The binder covered a largely hydrophobic surface on the oyster (Ostreidae) stress response protein NhaX: an exposed strand near the C-terminus, the loop leading into it, and the end of a neighbouring helix.

Target sequence: MRTILIAMDSSENSLYAFKQYAEKFHQDDNYVIAAHCVHYTITNPEELITSTKDEEKIRKVFEEDEKRILSVLNDMEALLAENKISGEVVRLEGQPETSILAKAEEVQAAMIVMGSRGLGTIRRTILGSVSEYVLHHSHVPVMICKIKS

Starting minibinder, 66 residues: QLSKKERYERAKEIIPEQMPLLLENMSDEEAEGVEFYLPKALSEDGKLYRLTYRYSKENRGKLKIQ

Modelled complex:
Amino acid sequence: MRTILIAMDSSENSLYAFKQYAEKFHQDDNYVIAAHCVHYTITNPEELITSTKDEEKIRKVFEEDEKRILSVLNDMEALLAENKISGEVVRLEGQPETSILAKAEEVQAAMIVMGSRGLGTIRRTILGSVSEYVLHHSHVPVMICKIKS
Amino acid sequence: QLSKKERYERAKEIIPEQMPLLLENMSDEEAEGVEFYLPKALSEDGKLYRLTYRYSKENRGKLKIQ
């Protein structure tokens, strides 16, 4: 059994990468770790807290973030089920670049699958800089899936 | 634990094992959009090696090490 780590966010690029893997590369003896790097609106809440009202506002921001994150994770669970892929969905916290690599070591992933940056005007996707970092620092092969224009 | 060299050679084997079985069924356009990288952190010389799948009528879906 080989473990495949697929890095996903809510972007069109990461969904494309998942679908390319599922349709073209997935083998029945592969186990997929579908990893979502979560983003919290507030990254250093203890530095911002100056009053009880600040704590309540911060808590509400975290609650909205959690709803959004759970929606993404549930969509990823649905993708695994729809494609009959043996695997699980995991939440990664902290910087995406390092958390993806740390998870790959933890689960002994044989390969990392990622999307490339999107086809925007002049904007870079989040995966553009993250995938570049992973490419240079991974201890396992990295598969990059590009959307054709 | 595997040495750096052993992990590099193992990583080189994983990609060819997957690619030949799958790429025979991919269209030329689909295969062109997939790239595989061997990490520079594993190489003894510190270089990033790219196993890029490039499709052209001349190359016929072969992996290249760069």
């Amino acid at each position: 059994m080989r473990t495949i780590l697929i890095a996903m966010d809510s972007s069109e690029n990461s969904l494309y990468a998942f679908k390319q893997y599922a349709e073209k590369f997935h083998q029945d003896d592969n186990y997929v770790i579908a990893a979502h790097c979560v983003h919290y609106t507030i990254t250093n809440p203890e530095e911002l807290i100056t009053s009880t009202k600040d704590e309540e506002k911060i808590r509400k921001v975290f609650e909205e973030d959690e709803k959004r994150i759970l929606s993404v994770l549930n969509d990823m669970e649905a993708l695994l089920a729809e494609n009959k892929i043996s695997g699980e969905v995991v939440r990664l916290e902290g910087q995406p670049e390092t958390s993806i690599l740390a998870k790959a070591e933890e689960v002994q992933a044989a390969m990392i699958v990622m999307g490339s940056r999107g086809l925007g005007t002049i904007r870079r996707t989040i995966l553009g800089s993250v995938s570049e970092y992973v490419l240079h620092h991974s201890h396992v092969p990295v598969m990059i899936c590009k959307i054709k224009s | 634990q595997l040495s750096k060299k052993e992990r590099y050679e193992r990583a080189k084997e994983i990609i060819p094992e997957q690619m030949p079985l799958l790429l025979e069924n991919m269209s030329d356009e689909e295969a062109e959009g997939v790239e595989f990288y061997l990490p520079k952190a594993l190489s003894e010389d510190g270089k990033l090696y790219r196993l890029t799948y490039r499709y052209s009528k001349e190359n016929r879906g072969k992996l290249k090490i760069q």

The binder's first strand paired with the target backbone at Val142 and Ile144, while its first helix lay across target Phe25, Ala110 and Pro141. All structures and effects on binding were computed, not measured. Below, residues belong to the binder unless marked as the target's.

The first variant had lysine in place of Glu9, a first-helix residue with no steady target contact. The calculation disfavored it and gave no reliable pose. Contacts did not explain the loss, though reversing the charge may have disturbed the binder itself.

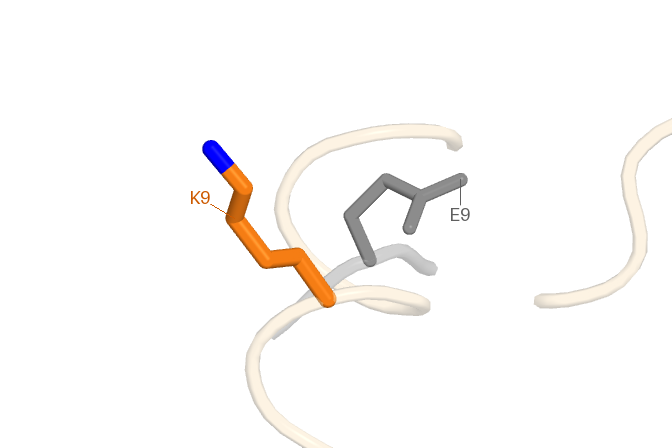
Lysine in place of Glu9, with the old side chain gray and the new orange; target residues, blue in close-ups, are too distant to appear. Here and below, any dashes link polar atoms that lie close in one sampled model; some don't hold up in repeat predictions, and the text doesn't count them.

Alanine in place of Met26 shortened a loop side chain that rested on target Lys24. This was disfavored, and the binder could not be placed with confidence. The starting interface may have depended on that packing.

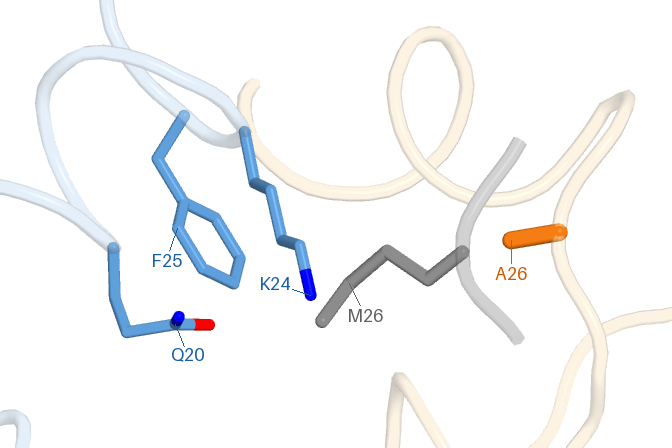
Alanine in place of Met26, near target Gln20, Lys24 and Phe25.

Glutamine in place of Met26 offered target Lys24 a polar neighbour of similar length. The calculation disfavored this too, leaving the pose uncertain. Length alone apparently could not substitute for methionine in this background.

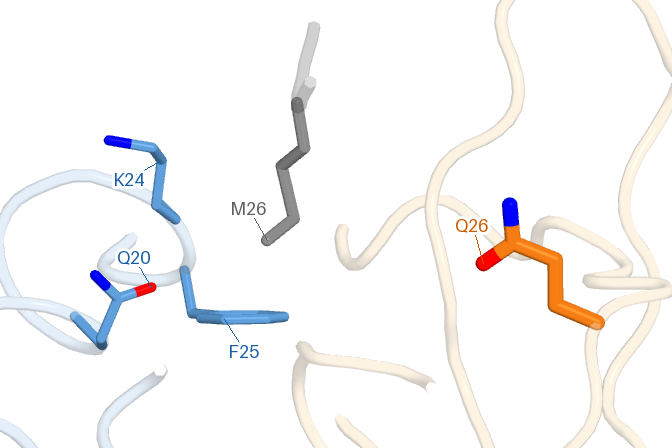
Glutamine in place of Met26, overlaid on the earlier pose beside target Gln20, Lys24 and Phe25.

Next came alanine in place of Val34, a strand residue against target Phe25 and Met143, and proline in place of Leu42, a loop residue against target His139. The pair was disfavored. No dependable pose emerged, and either mutation could have been responsible.

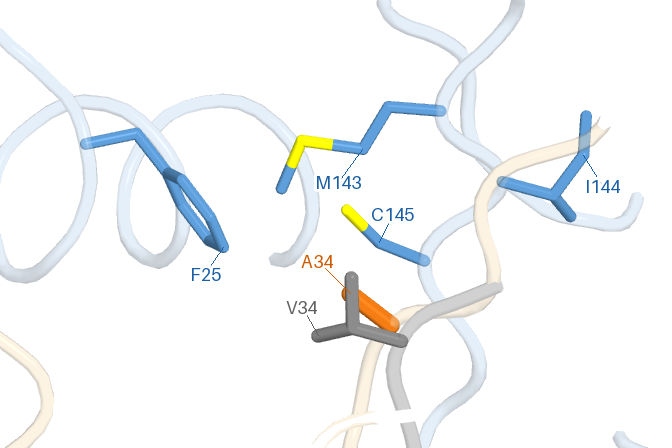
Alanine in place of Val34, with target Phe25, Met143, Ile144 and Cys145.

Alanine in place of Val34 was then tried alone, trimming the side chain that met target Phe25 and Met143. It was disfavored, again without a trustworthy pose. Valine's branched hydrocarbon probably both filled this hydrophobic spot and supported the strand.

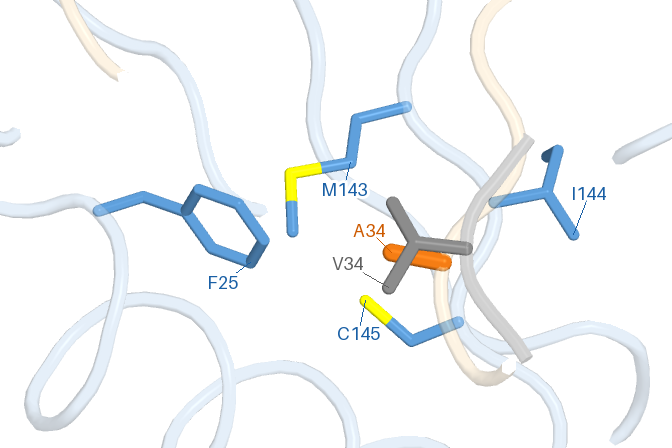
Alanine in place of Val34 alone, beside target Phe25, Met143, Ile144 and Cys145.

Two first-helix mutations followed: methionine in place of Gln18, which hydrogen-bonded to target Gln27, and lysine in place of Glu24, which had no steady partner. The calculation strongly favored this variant, and it became the working design. Met18 packed against target Phe25 and Met111, while the new lysine stayed free. Ile14 also reached target Arg2, Leu21 met target Phe25, and Asn25 bonded to the backbone of target Lys24. Methionine plausibly extended the hydrophobic core of the interface, although neither mutation was tested alone.

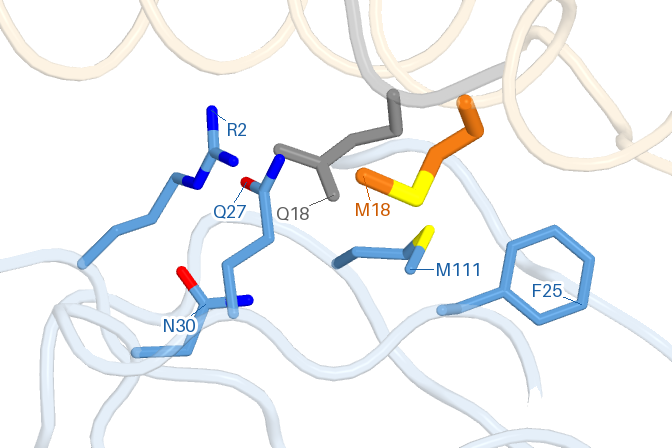
Methionine in place of Gln18, among target Arg2, Phe25, Gln27, Asn30 and Met111.

Arginine in place of Glu35 reversed the charge of a strand residue that paired with the backbone of target Ile144 and formed a salt bridge with target Lys146. The calculation was essentially indifferent, so glutamate stayed. The backbone bond survived, the bridge disappeared, and Lys40 gained a hydrogen bond to target His136. The bridge was perhaps dispensable, or its loss was offset.

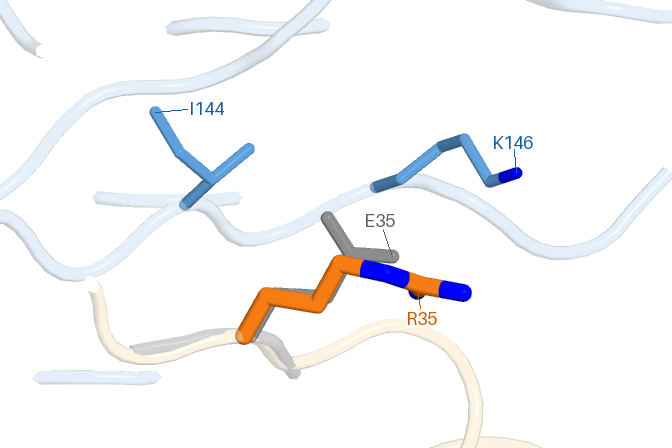
Arginine in place of Glu35, beside target Ile144 and Lys146.

One variant combined glutamate in place of Gln1, lysine in place of Leu2, methionine in place of Ala11 and alanine in place of Val34. Gln1 had touched target Gln108, which Leu2 only grazed; Ala11 had sat on target Pro141, and Val34 on target Phe25 and Met143. It was strongly disfavored and yielded no reliable pose. Losing valine had already hurt on its own, and crowding at position 11 may have added to the cost.

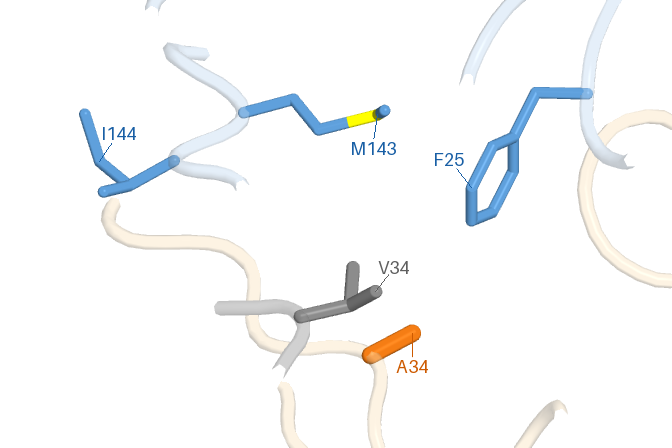
Alanine in place of Val34, facing target Phe25, Met143 and Ile144.

Another carried tyrosine in place of Arg10, glutamine in place of Asn25, leucine in place of Glu35 and phenylalanine in place of Tyr37. Arg10 had no steady contact, Asn25 bonded to target Lys24, and Glu35 to target Ile144 and Lys146. Tyr37 lay against target Leu135 and Ile144 and paired with the backbone of target Val142. The calculation disfavored the set heavily. Several polar groups had changed together, and without a credible pose the cause remained open.

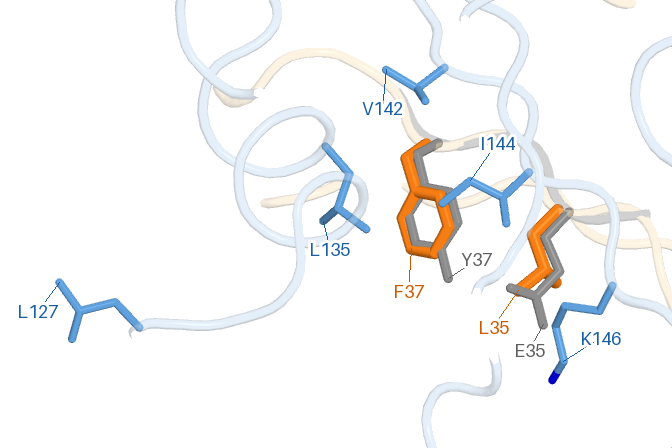
Phenylalanine in place of Tyr37 and leucine in place of Glu35, with target Leu127, Leu135, Val142, Ile144 and Lys146.

Then came alanine in place of Met26, lysine in place of Glu32, aspartate in place of Glu35 and glutamine in place of Ala41. In that order, the old residues touched target Lys24 and Phe25, brushed target Lys148, bonded to target Ile144 and Lys146, and rested on target His139. The variant was favored, and all four mutations entered the working design. Ala26 still met target Lys24, Lys32 grazed target Lys146, Asp35 kept both bonds, and Gln41 had no steady contact. These contacts did not explain the gain. Ala26, disfavored earlier, was perhaps tolerated because Met18 now covered target Phe25.

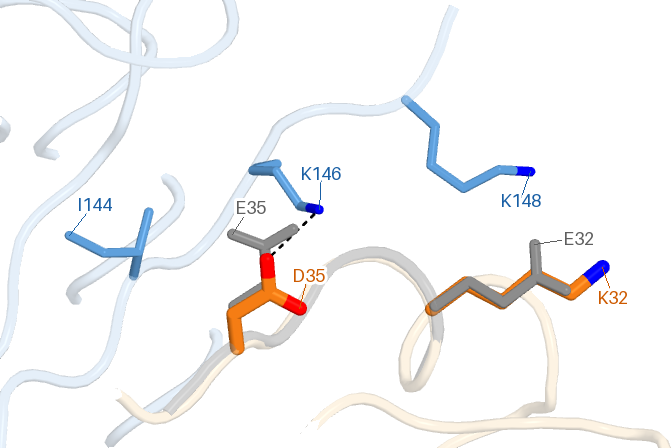
Aspartate in place of Glu35 and lysine in place of Glu32, near target Ile144, Lys146 and Lys148.

Aspartate in place of Asn25 and leucine in place of Glu29 altered, respectively, a hydrogen-bond partner of the target Lys24 backbone and a second-helix salt bridge to target Lys148. The calculation strongly disfavored them. The pose shifted: Asp25 lost contact, Leu29 settled on target Lys24 and Phe25, Leu22 left that phenylalanine, and Lys32 approached the like-charged target Lys24. Aspartate's side chain cannot donate a hydrogen bond as asparagine's does, and the new leucine may have competed for the hydrophobic patch.

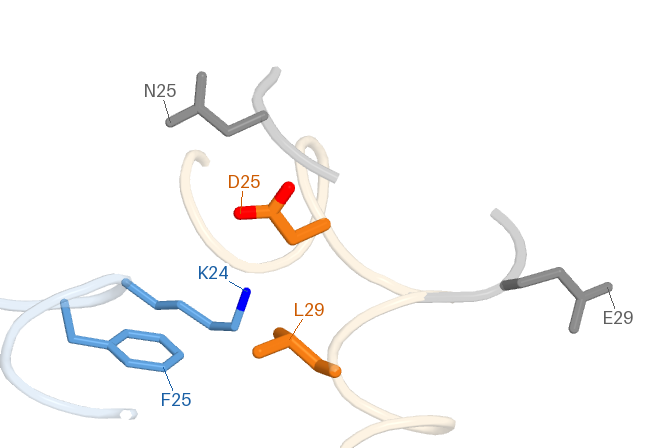
Leucine in place of Glu29 and aspartate in place of Asn25, by target Lys24 and Phe25, with the old binder overlaid on the new pose.

Lysine in place of Pro20 changed a first-helix position with no steady target contact. Favored by the calculation, it joined the working design. Lys20 also stayed free, but Arg7 reached target His139, Arg10 bonded to the backbone of target Gln108, and Ile14 traded target Pro141 for target Ala110. Leu38 and Pro39 lost packing on target Pro141 and His139, respectively. Removing a helix-breaking proline probably let the helix sit better.

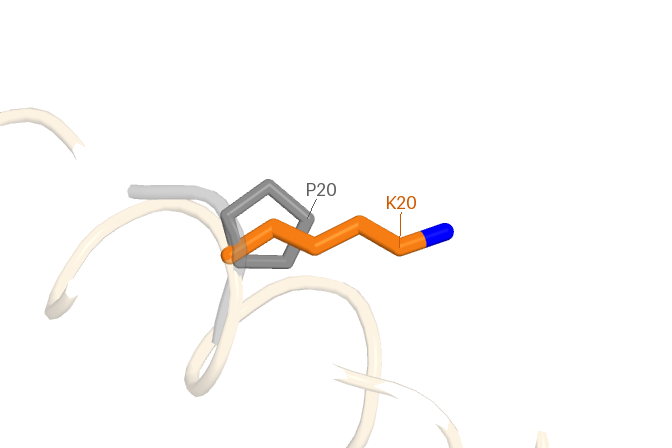
Lysine in place of Pro20, with no target residue near enough to draw.

The next variant had phenylalanine in place of Arg7, isoleucine in place of Met18, proline in place of Glu29 and threonine in place of Val34. Arg7 had bridged to target Glu105 and touched target His139, while Glu29 only skimmed target Lys148. Met18 and Val34 shared target Phe25 and Met143, with Met18 also reaching target Met111. It was disfavored by a wide margin. Phe7 lost contact, Ile18 kept only target Met111, and Pro29 stayed marginal. Thr34 retained its packing and bonded to target Gln20. The lost salt bridge and thinner hydrophobic cover were plausible causes.

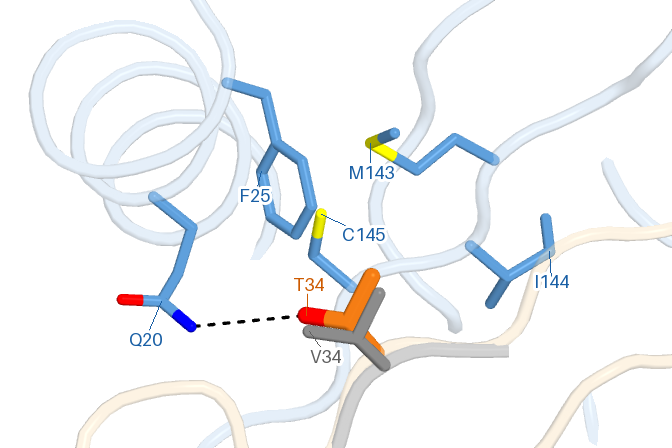
Threonine in place of Val34, amid target Gln20, Phe25, Met143, Ile144 and Cys145.

Isoleucine in place of Tyr8 came with glutamate in place of Arg10, methionine in place of Ala26 and proline in place of Gln41. Tyr8 had no steady contact, Arg10 bonded to target Gln108, and Ala26 touched target Lys24. Gln41 by now bonded to the backbone of target His136 and lay against target His137 and His139. The calculation disfavored the combination. Ile8 stayed free, Glu10 merely brushed target Ala110, Met26 regained target Phe25, and Pro41 lay along target His137 to His139. Losing the hydrogen bonds from positions 10 and 41 may have outweighed the added packing.

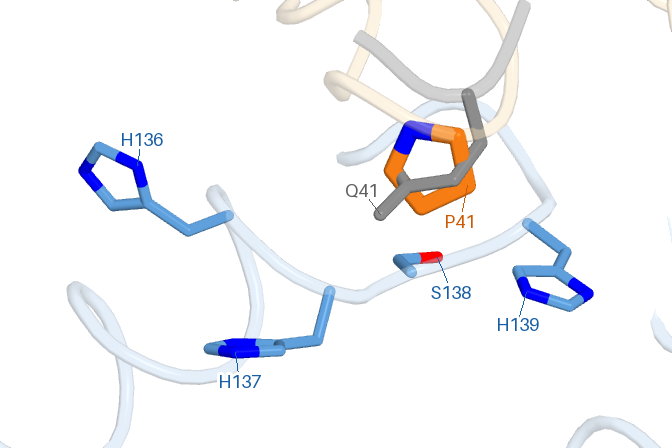
Proline in place of Gln41, alongside target His136, His137, Ser138 and His139.

Asparagine in place of Arg10 and glycine in place of Leu42 shortened the partners of target Gln108 and of target His139 to Pro141, respectively. This pair was strongly disfavored. Neither new residue held a contact, and Gln41 let go of target His136 and His137. Glycine probably loosened the loop as well as removing its packing, though its effect was not isolated.

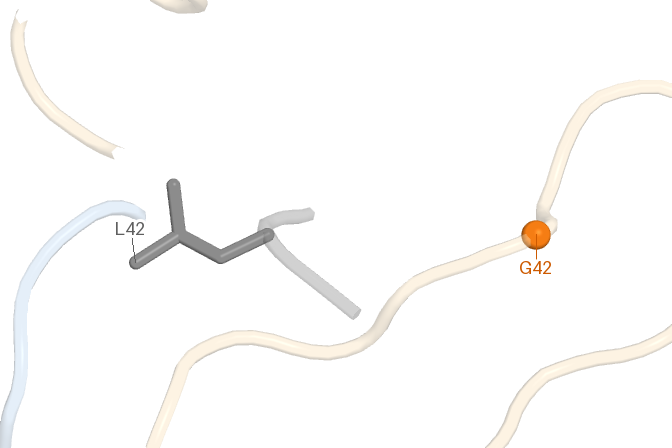
Glycine in place of Leu42, with the old binder overlaid on the new pose and no target residue close enough to show.

Tryptophan in place of Ile15 and phenylalanine in place of Pro39 enlarged two residues lying on target Pro141; Pro39 also touched target Ser138 and Val140. The calculation disfavored this sharply. Neither aromatic ring found a steady contact, Met18 left target Met143, and Gln41 lost target His136 and His137. The rings were probably too bulky for this close-fitting surface.

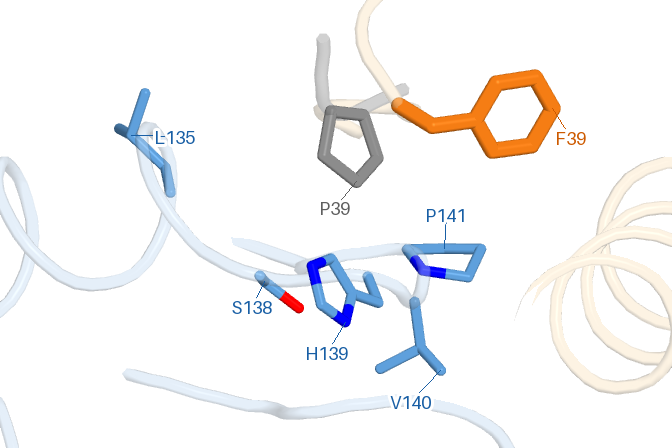
Phenylalanine in place of Pro39, near target Leu135, Ser138, His139, Val140 and Pro141.

The best design overall was the working design carrying Met18, Lys20, Lys24, Ala26, Lys32, Asp35 and Gln41. The calculation strongly favored it over the start and modelled its interface with confidence.

Final sequence: QLSKKERYERAKEIIPEMMKLLLKNASDEEAKGVDFYLPKQLSEDGKLYRLTYRYSKENRGKLKIQ

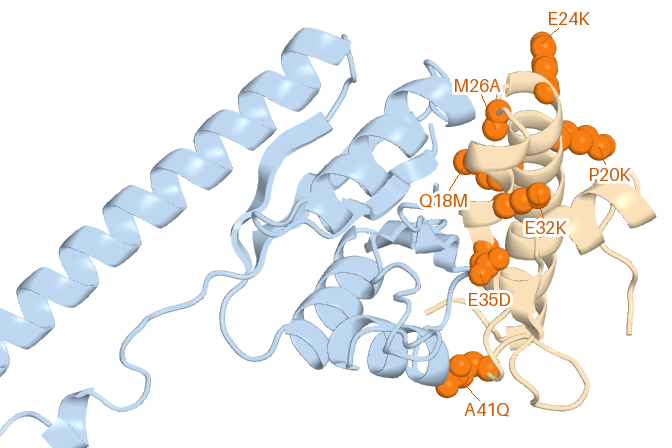
The final complex, with the target pale blue, the binder pale orange and the side chains changed from the start as orange spheres.

For this target, the predictions favored a binder strand paired with target Val142 and Ile144, and hydrophobic cover over target Phe25, Met111 and Met143. That cover came from a long, flexible Met18 and a branched Val34, together with Leu21, Leu22 and Phe36. Around target Pro141 they favored small to medium nonpolar side chains: Ala11, Ile15, Pro39 and Leu42. At the rim, the preferred design used Arg7 for a salt bridge and Arg10, Asn25 and Gln41 for hydrogen bonds to the target backbone, while position 35 tolerated either charge.

The clearest things to avoid, each tested alone, were alanine at position 34 and proline at position 20 in the first helix. On the less direct evidence of combined mutations, the predictions also argued against bulky aromatics beside target Pro141, glycine at position 42, and removing the rim's hydrogen-bond donors.